Reading a minibinder interface with RecO

The target is RecO, a DNA repair protein, from Verrucomicrobiae. The site is a set of strands bearing hydrophobic side chains, together with nearby loops, and it is rich in lysine and arginine.

Target sequence: MNKCQGIIIRRIPLTETSLIVTWCTIEHGILKTVAKGARRPKSPFFGKIDLFFDAEFEIARSKKSDLHSLRDIAIINTRSKIRESYQKTLAASYFVELINKVSEPESPIRSIYELLIRALNFLEKSNPTQRAVLHFEKEITSDLGILDPEKLPVETLSEMYNLPKMRTDLIEFINKQNKGSDS

Starting minibinder, 67 residues: RARRGSRSWRRFRRRLRRFRRRFLRRYARRGPPEEGELTLEEWEAALDIYEDMWDEEGEEVIDELEE

This is the structural model for those sequences.
């Protein structure tokens, strides 16, 4: 129970020295942890906490809340290829933010973790496409059990959630790249 | 380092509890959190963690947030 594996999908400063880190995990859904002192250069966490990192980690579970204390972290994959490209970073950011907006804390939906893994692996090797964005949205909508055959998945998601504002920028960027190539 | 139950530990916990009540009340009056901000529940949980882990950093965090 105290040992977990997941992907970092959000990091927020708590203080000048500490972070709250949100994980999409294999077996425990979305977990939130305080990484005390993580922003200090001498921290054992320094350099080990960023978006899209795959890691094994240990927590001390809170008795009072869903916010736990991060005890240890062992990086599996930093996914550095994604950061080498603005559009890959933008797409990956959209995917993790969408998961953040639609997921309930600690509700274990293994298919969302598996979808995110496949999406990030794809982005390490390929530029995002509109088709890939739409596919991700469809799979999320289906995994949530709210897929409506008469609507685009994005329409259904928009009615129930506040979609990340970066979606518009992502689609515009993808479309500009496609139009530039065709010209 | 002071032990749990010590005079310094009890003083710290009283300080934190007074600060916590004032801070959470003010934060709640701001309305719903904006994107990238912590929720009221997240702040409450974070302060509980600092209460249980009394040390110099916990006192520094309270000082920072009071500003």

All structures and changes in binding described here are computed, not measured. At the start, the binder's second helix lies against RecO's Leu14, Val34 and Leu67, and binder Leu38, in the preceding loop, rests on RecO's Ile12, Leu14 and Ile20. Each step is made from the best design so far and compared with it.

Step 1. What is E64D, in the binder's third helix, likely to do to binding?

Prediction: Likely enhance it. Binder Glu64 only grazes RecO's Thr15. Asp64 makes a backbone hydrogen bond to Thr15, hydrogen bonds with target Thr17 and Ser18, and rests against target Lys36. The shorter acid seems to fit this polar corner well. Elsewhere, binder Phe19 meets target Leu14, and binder Glu57 trades its contact with target Lys36 for a salt bridge to Arg71. E64D is carried forward.

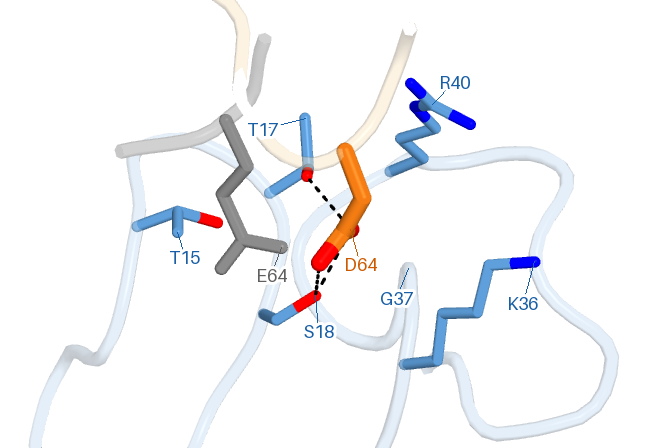
E64D with the old binder laid onto the new pose, showing the old side chain in gray, the new one in orange, and RecO residues including Thr15, Thr17, Ser18 and Lys36 in blue. Here and below, any dashes link polar atoms that lie close in one sampled model; the discussion ignores those that don't recur across predictions.

Step 2. After I49V, in the second helix, does binding to the target go down?

Prediction: No, it is expected to go up instead. Binder Ile49 touches RecO's Val34, Leu67 and His68, while valine, one carbon smaller, keeps Val34 and Leu67. It may sit more comfortably on this hydrophobic patch, though no new contact explains the gain. I49V joins E64D in the best design so far.

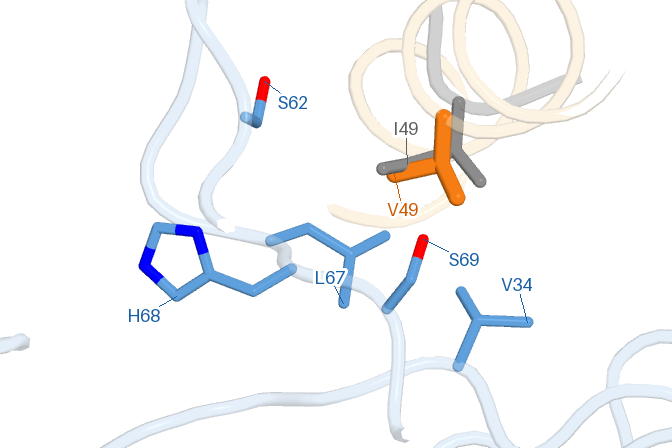
I49V beside RecO's Val34, Leu67 and His68.

Step 3. Does E37W, in the loop before the second helix, leave binding intact?

Prediction: No, it impairs modelled binding. Binder Glu37 makes a backbone hydrogen bond to RecO's Arg10, whereas tryptophan merely brushes Arg10 and Ile12. The bulky ring apparently costs that bond without finding a place to bury itself, and a new contact between binder Val61 and target Lys36 does not compensate. Glu37 stays.

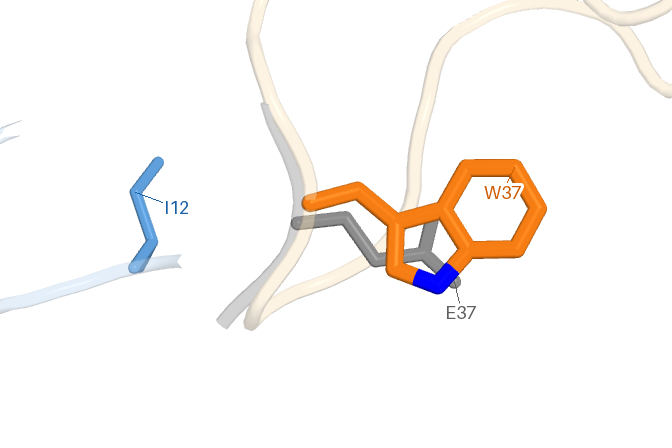
E37W beside RecO's Ile12.

Step 4. What does the reverse replacement D64E mean for target engagement?

Prediction: Probably weaker engagement. This time glutamate keeps all of aspartate's partners on RecO: Thr15, Thr17, Ser18, Lys36 and the backbone of Gly37. The only contact lost is between binder Met53 and target Val34. The local contacts do not explain the drop, though fitting in a longer side chain may nudge the binder. Asp64 stays.

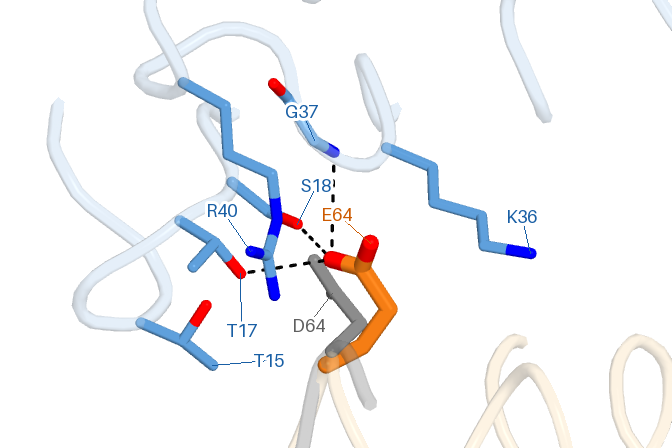
D64E among RecO's Thr15, Thr17, Ser18, Lys36 and Gly37.

Step 5. What is D64W likely to do to binding?

Prediction: Likely diminish it greatly. Tryptophan still leans on RecO's Lys36 but gives up the hydrogen bonds to Thr15, Thr17, Ser18 and Gly37. Binder Phe19 also parts from target Leu14, and binder Met53 from target Val34. A large aromatic ring seems a poor substitute for a compact carboxylate among hydroxyl and backbone groups. The replacement is dropped.

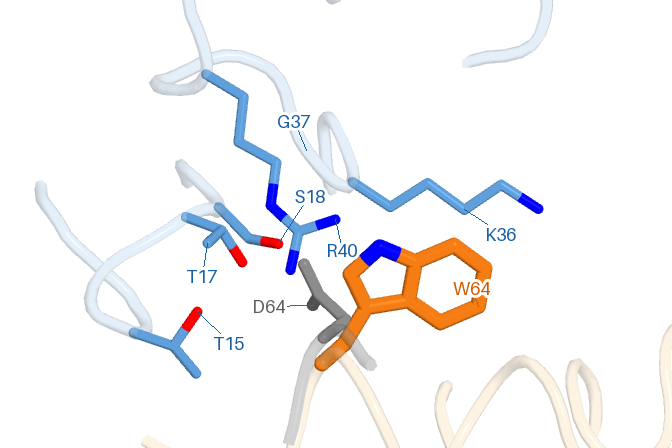
D64W with RecO's Thr15, Thr17, Ser18, Lys36 and Gly37.

Step 6. With E56G and E57D together in the second helix, does binding go down?

Prediction: Yes, it is computed to go down. Glycine removes binder Glu56's light contact with RecO's Arg71. Binder Glu57 forms salt bridges with target Lys36 and Arg71, but the shorter Asp57 reaches only Arg71. The lost bridge could be responsible, as could glycine's tendency to loosen a helix, and the two cannot be separated here. Neither replacement is kept.

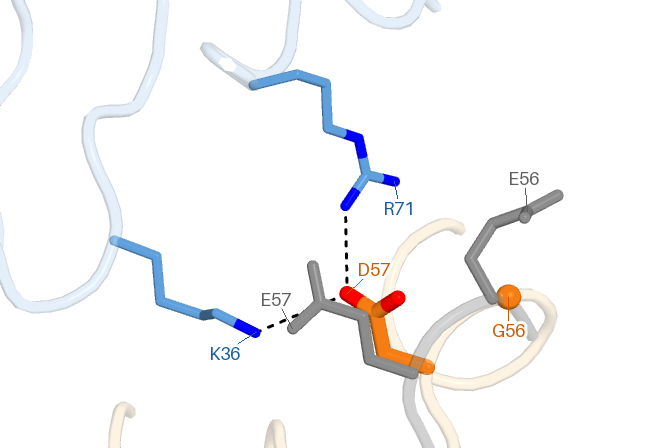
E56G and E57D near RecO's Lys36 and Arg71.

Step 7. Does A45Y, also in the second helix, leave binding intact?

Prediction: No, it is expected to impair binding. Binder Ala45 sits against RecO's Leu67, and tyrosine keeps that contact while adding target Ser65. The contacts alone do not account for the decline. Perhaps a small side chain lets the helix settle closer to this target loop. Ala45 stays.

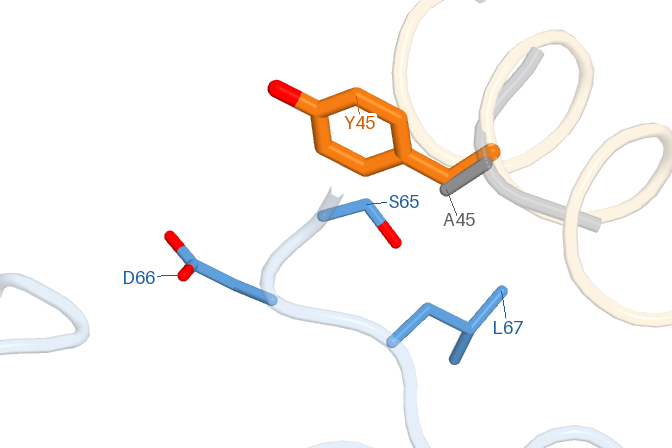
A45Y beside RecO's Ser65, Asp66 and Leu67.

Step 8. What follows for target engagement from E35N, in the loop before the second helix, combined with E51W, within that helix?

Prediction: Probably much weaker engagement. Binder Glu35 forms a salt bridge with RecO's Lys101, and binder Glu51 with RecO's Lys64. Asn35 instead hydrogen bonds to the backbone of Lys101, while Trp51 finds no lasting partner. The binder shifts: its Phe19 and Leu38 leave target Leu14, and its Glu37 loses the bond to target Arg10. Binder Trp43 now meets target Leu14 and Ile20, and Leu38 meets target Lys32. The acids may help hold the binder in register, but neither replacement can be blamed alone. Both are dropped.

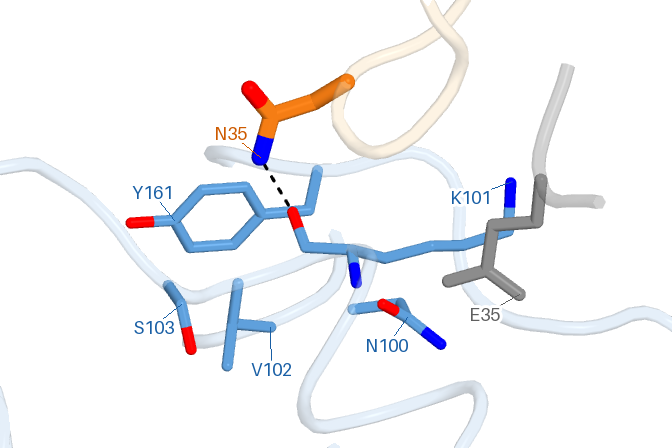
E35N near RecO's Lys101, Val102 and Ser103, with the old binder laid onto the new pose.

Step 9. Back in the third helix, what is D64S likely to do to binding?

Prediction: Likely diminish it sharply. Binder Asp64 hydrogen bonds with RecO's Thr15, Thr17, Ser18 and Gly37, but the serine variant cannot be placed reliably on the target, so its contacts are unknown. Being small and polar is apparently not enough, and aspartate's charge and length may both matter. Asp64 stays.

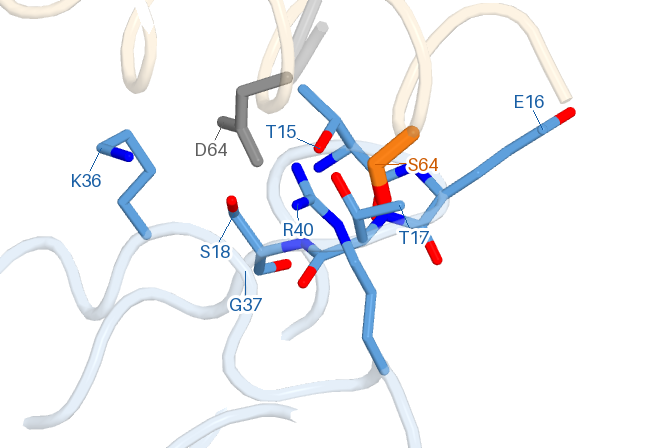
D64S laid onto the earlier design's pose, near RecO's Thr15, Thr17, Ser18 and Lys36.

Step 10. After E42G, early in the second helix, does binding fall?

Prediction: Yes, modelled binding falls a long way. Binder Glu42 forms salt bridges with RecO's Arg10 and Lys32 and lies against Ile20 and Lys32. Glycine offers only a faint touch on target Leu67. Binder Glu37 also loses its bond to Arg10 and binder Glu66 leaves target Glu16, although binder Trp43 gains target Leu14. The acid plausibly anchors this end of the helix, and it is retained.

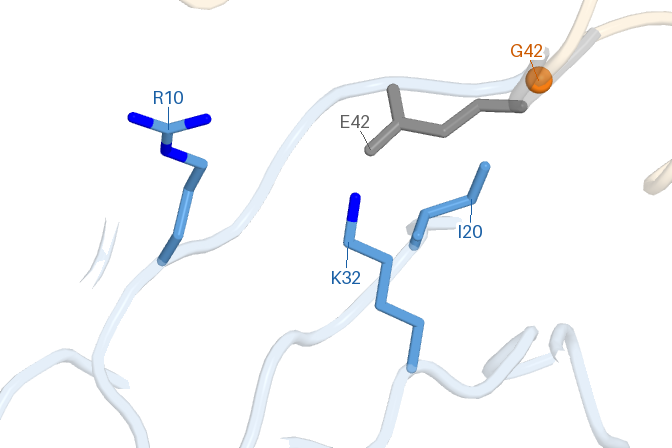
E42G with RecO's Arg10, Ile20 and Lys32.

Step 11. Does W54Y, further along the second helix, leave binding intact?

Prediction: Yes, computed binding is essentially untouched. Neither ring at binder position 54 holds a consistent contact with RecO, which probably explains the tolerance. Binder Glu66 loses its contact with target Glu16 to no evident effect. With nothing gained, Trp54 stays.

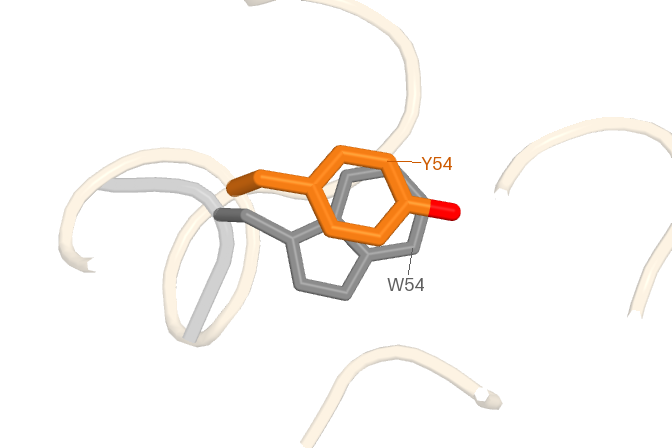
W54Y, with no RecO residue close enough to be drawn.

Step 12. How does target engagement respond to W43F, in the second helix, together with E66P, in the binder's tail?

Prediction: Probably stronger engagement. Neither Trp43 nor Phe43 has a stable partner on the target here. Binder Glu66 touches RecO's Glu16 and hydrogen bonds to its backbone, which brings two negative charges together, whereas Pro66 just skims target Thr15. Relief of that repulsion may help, but the credit cannot be divided between the replacements. The gain comes even though binder Leu38 and Glu42 lose their packing against target Ile20 and Lys32, respectively. Both replacements are carried forward.

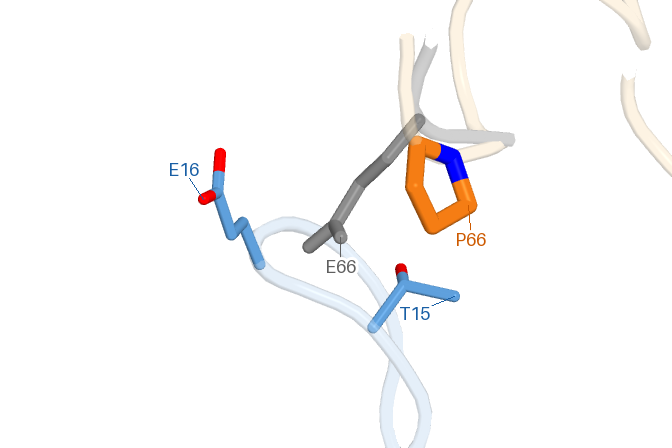
E66P beside RecO's Thr15 and Glu16.

Step 13. What is P66L likely to do to binding?

Prediction: Likely diminish it. Binder Pro66 lightly touches RecO's Thr15, and leucine makes no persistent contact. Both are uncharged, so charge cannot be the whole story at this position. Proline's rigid ring may hold the tail in a useful shape near binder Asp64. Pro66 stays.

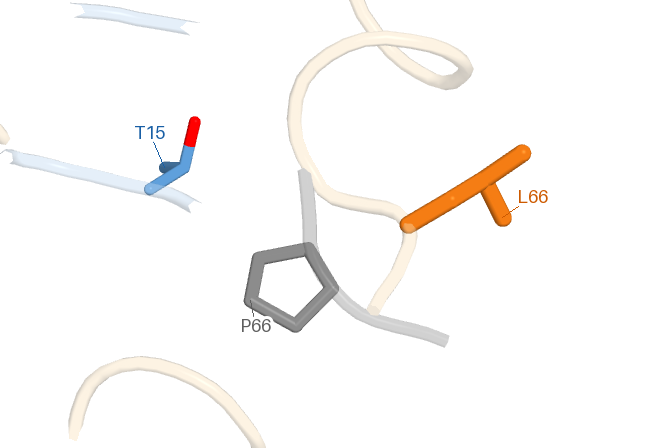
P66L beside RecO's Thr15.

Step 14. After E37A, in the loop before the second helix, does binding go down?

Prediction: No, it is expected to stay level. Alanine preserves the backbone hydrogen bond to RecO's Arg10, and binder Gly36 adds its own. This suggests that the trouble with E37W lies in tryptophan's bulk more than in the missing charge. The best design so far keeps Glu37.

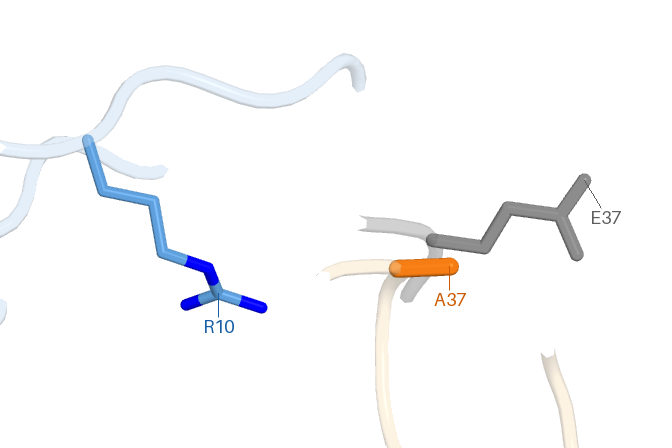
E37A beside RecO's Arg10.

Step 15. Do E35R, in the same loop, and E42H, in the second helix, leave binding intact?

Prediction: No, together they severely impair modelled binding. Binder Arg35 touches RecO's Lys101 and Val102 and hydrogen bonds to the backbones of Lys101 and Ser103, but Glu35's salt bridge is gone. Binder His42 contacts target Lys32 and Leu67 and hydrogen bonds to target Asp66, in place of the bridges to Arg10 and Lys32. Binder Glu37, Leu38 and Glu51 also lose their respective links to target Arg10, Ile12 and Lys64. The new contacts seem a poor trade for paired charges, though neither replacement is tested alone. Both are dropped.

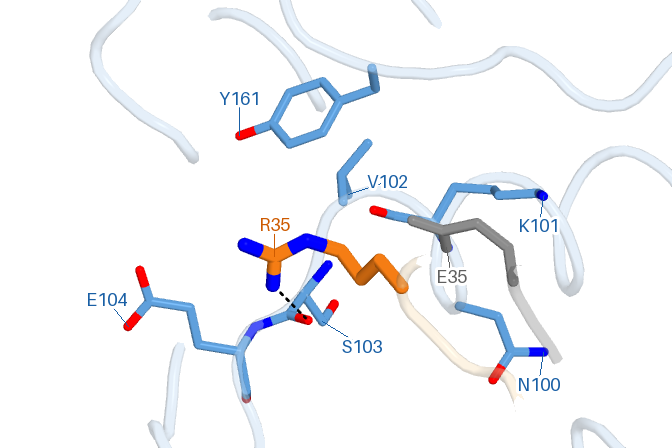
E35R near RecO's Lys101, Val102 and Ser103, with the old binder laid onto the new pose.

The best design overall comes from step 12. It carries W43F, I49V, E64D and E66P, and its predicted binding is far better than that of the start, with a confidently modelled interface.

Final sequence: RARRGSRSWRRFRRRLRRFRRRFLRRYARRGPPEEGELTLEEFEAALDVYEDMWDEEGEEVIDDLPE

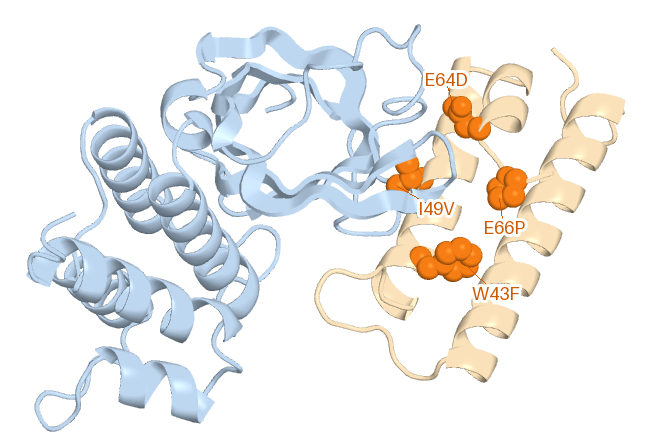
The whole final complex, with RecO in pale blue, the binder in pale orange, and side chains that differ from the start as orange spheres.

The predictions favor a binder that surrounds a hydrophobic center with well placed acids. In that center, binder Phe19, Ala46 and Tyr50 cover RecO's Leu14, Leu38 meets RecO's Ile12, and Ala45, Val49 and Met53 spread over RecO's Val34 and Leu67. Where tested, smaller side chains do better there: alanine over tyrosine at 45, and valine over isoleucine at 49.

Among the acids, the clearest preferences are for binder Asp64, facing RecO's Thr15 and Thr17, and binder Glu42, bridging RecO's Arg10 and Lys32. Glutamates at binder positions 35, 51, 56 and 57 pair with target Lys101, Lys64, Arg71 and Lys36, respectively, and look worth keeping, though they are changed only in pairs. Proline is favored over leucine at binder position 66, while 37 accepts alanine and 54 accepts tyrosine. The predictions argue against tryptophan at 37, against glutamate, serine or tryptophan at 64, and against giving up the salt bridges to RecO's lysines and arginines.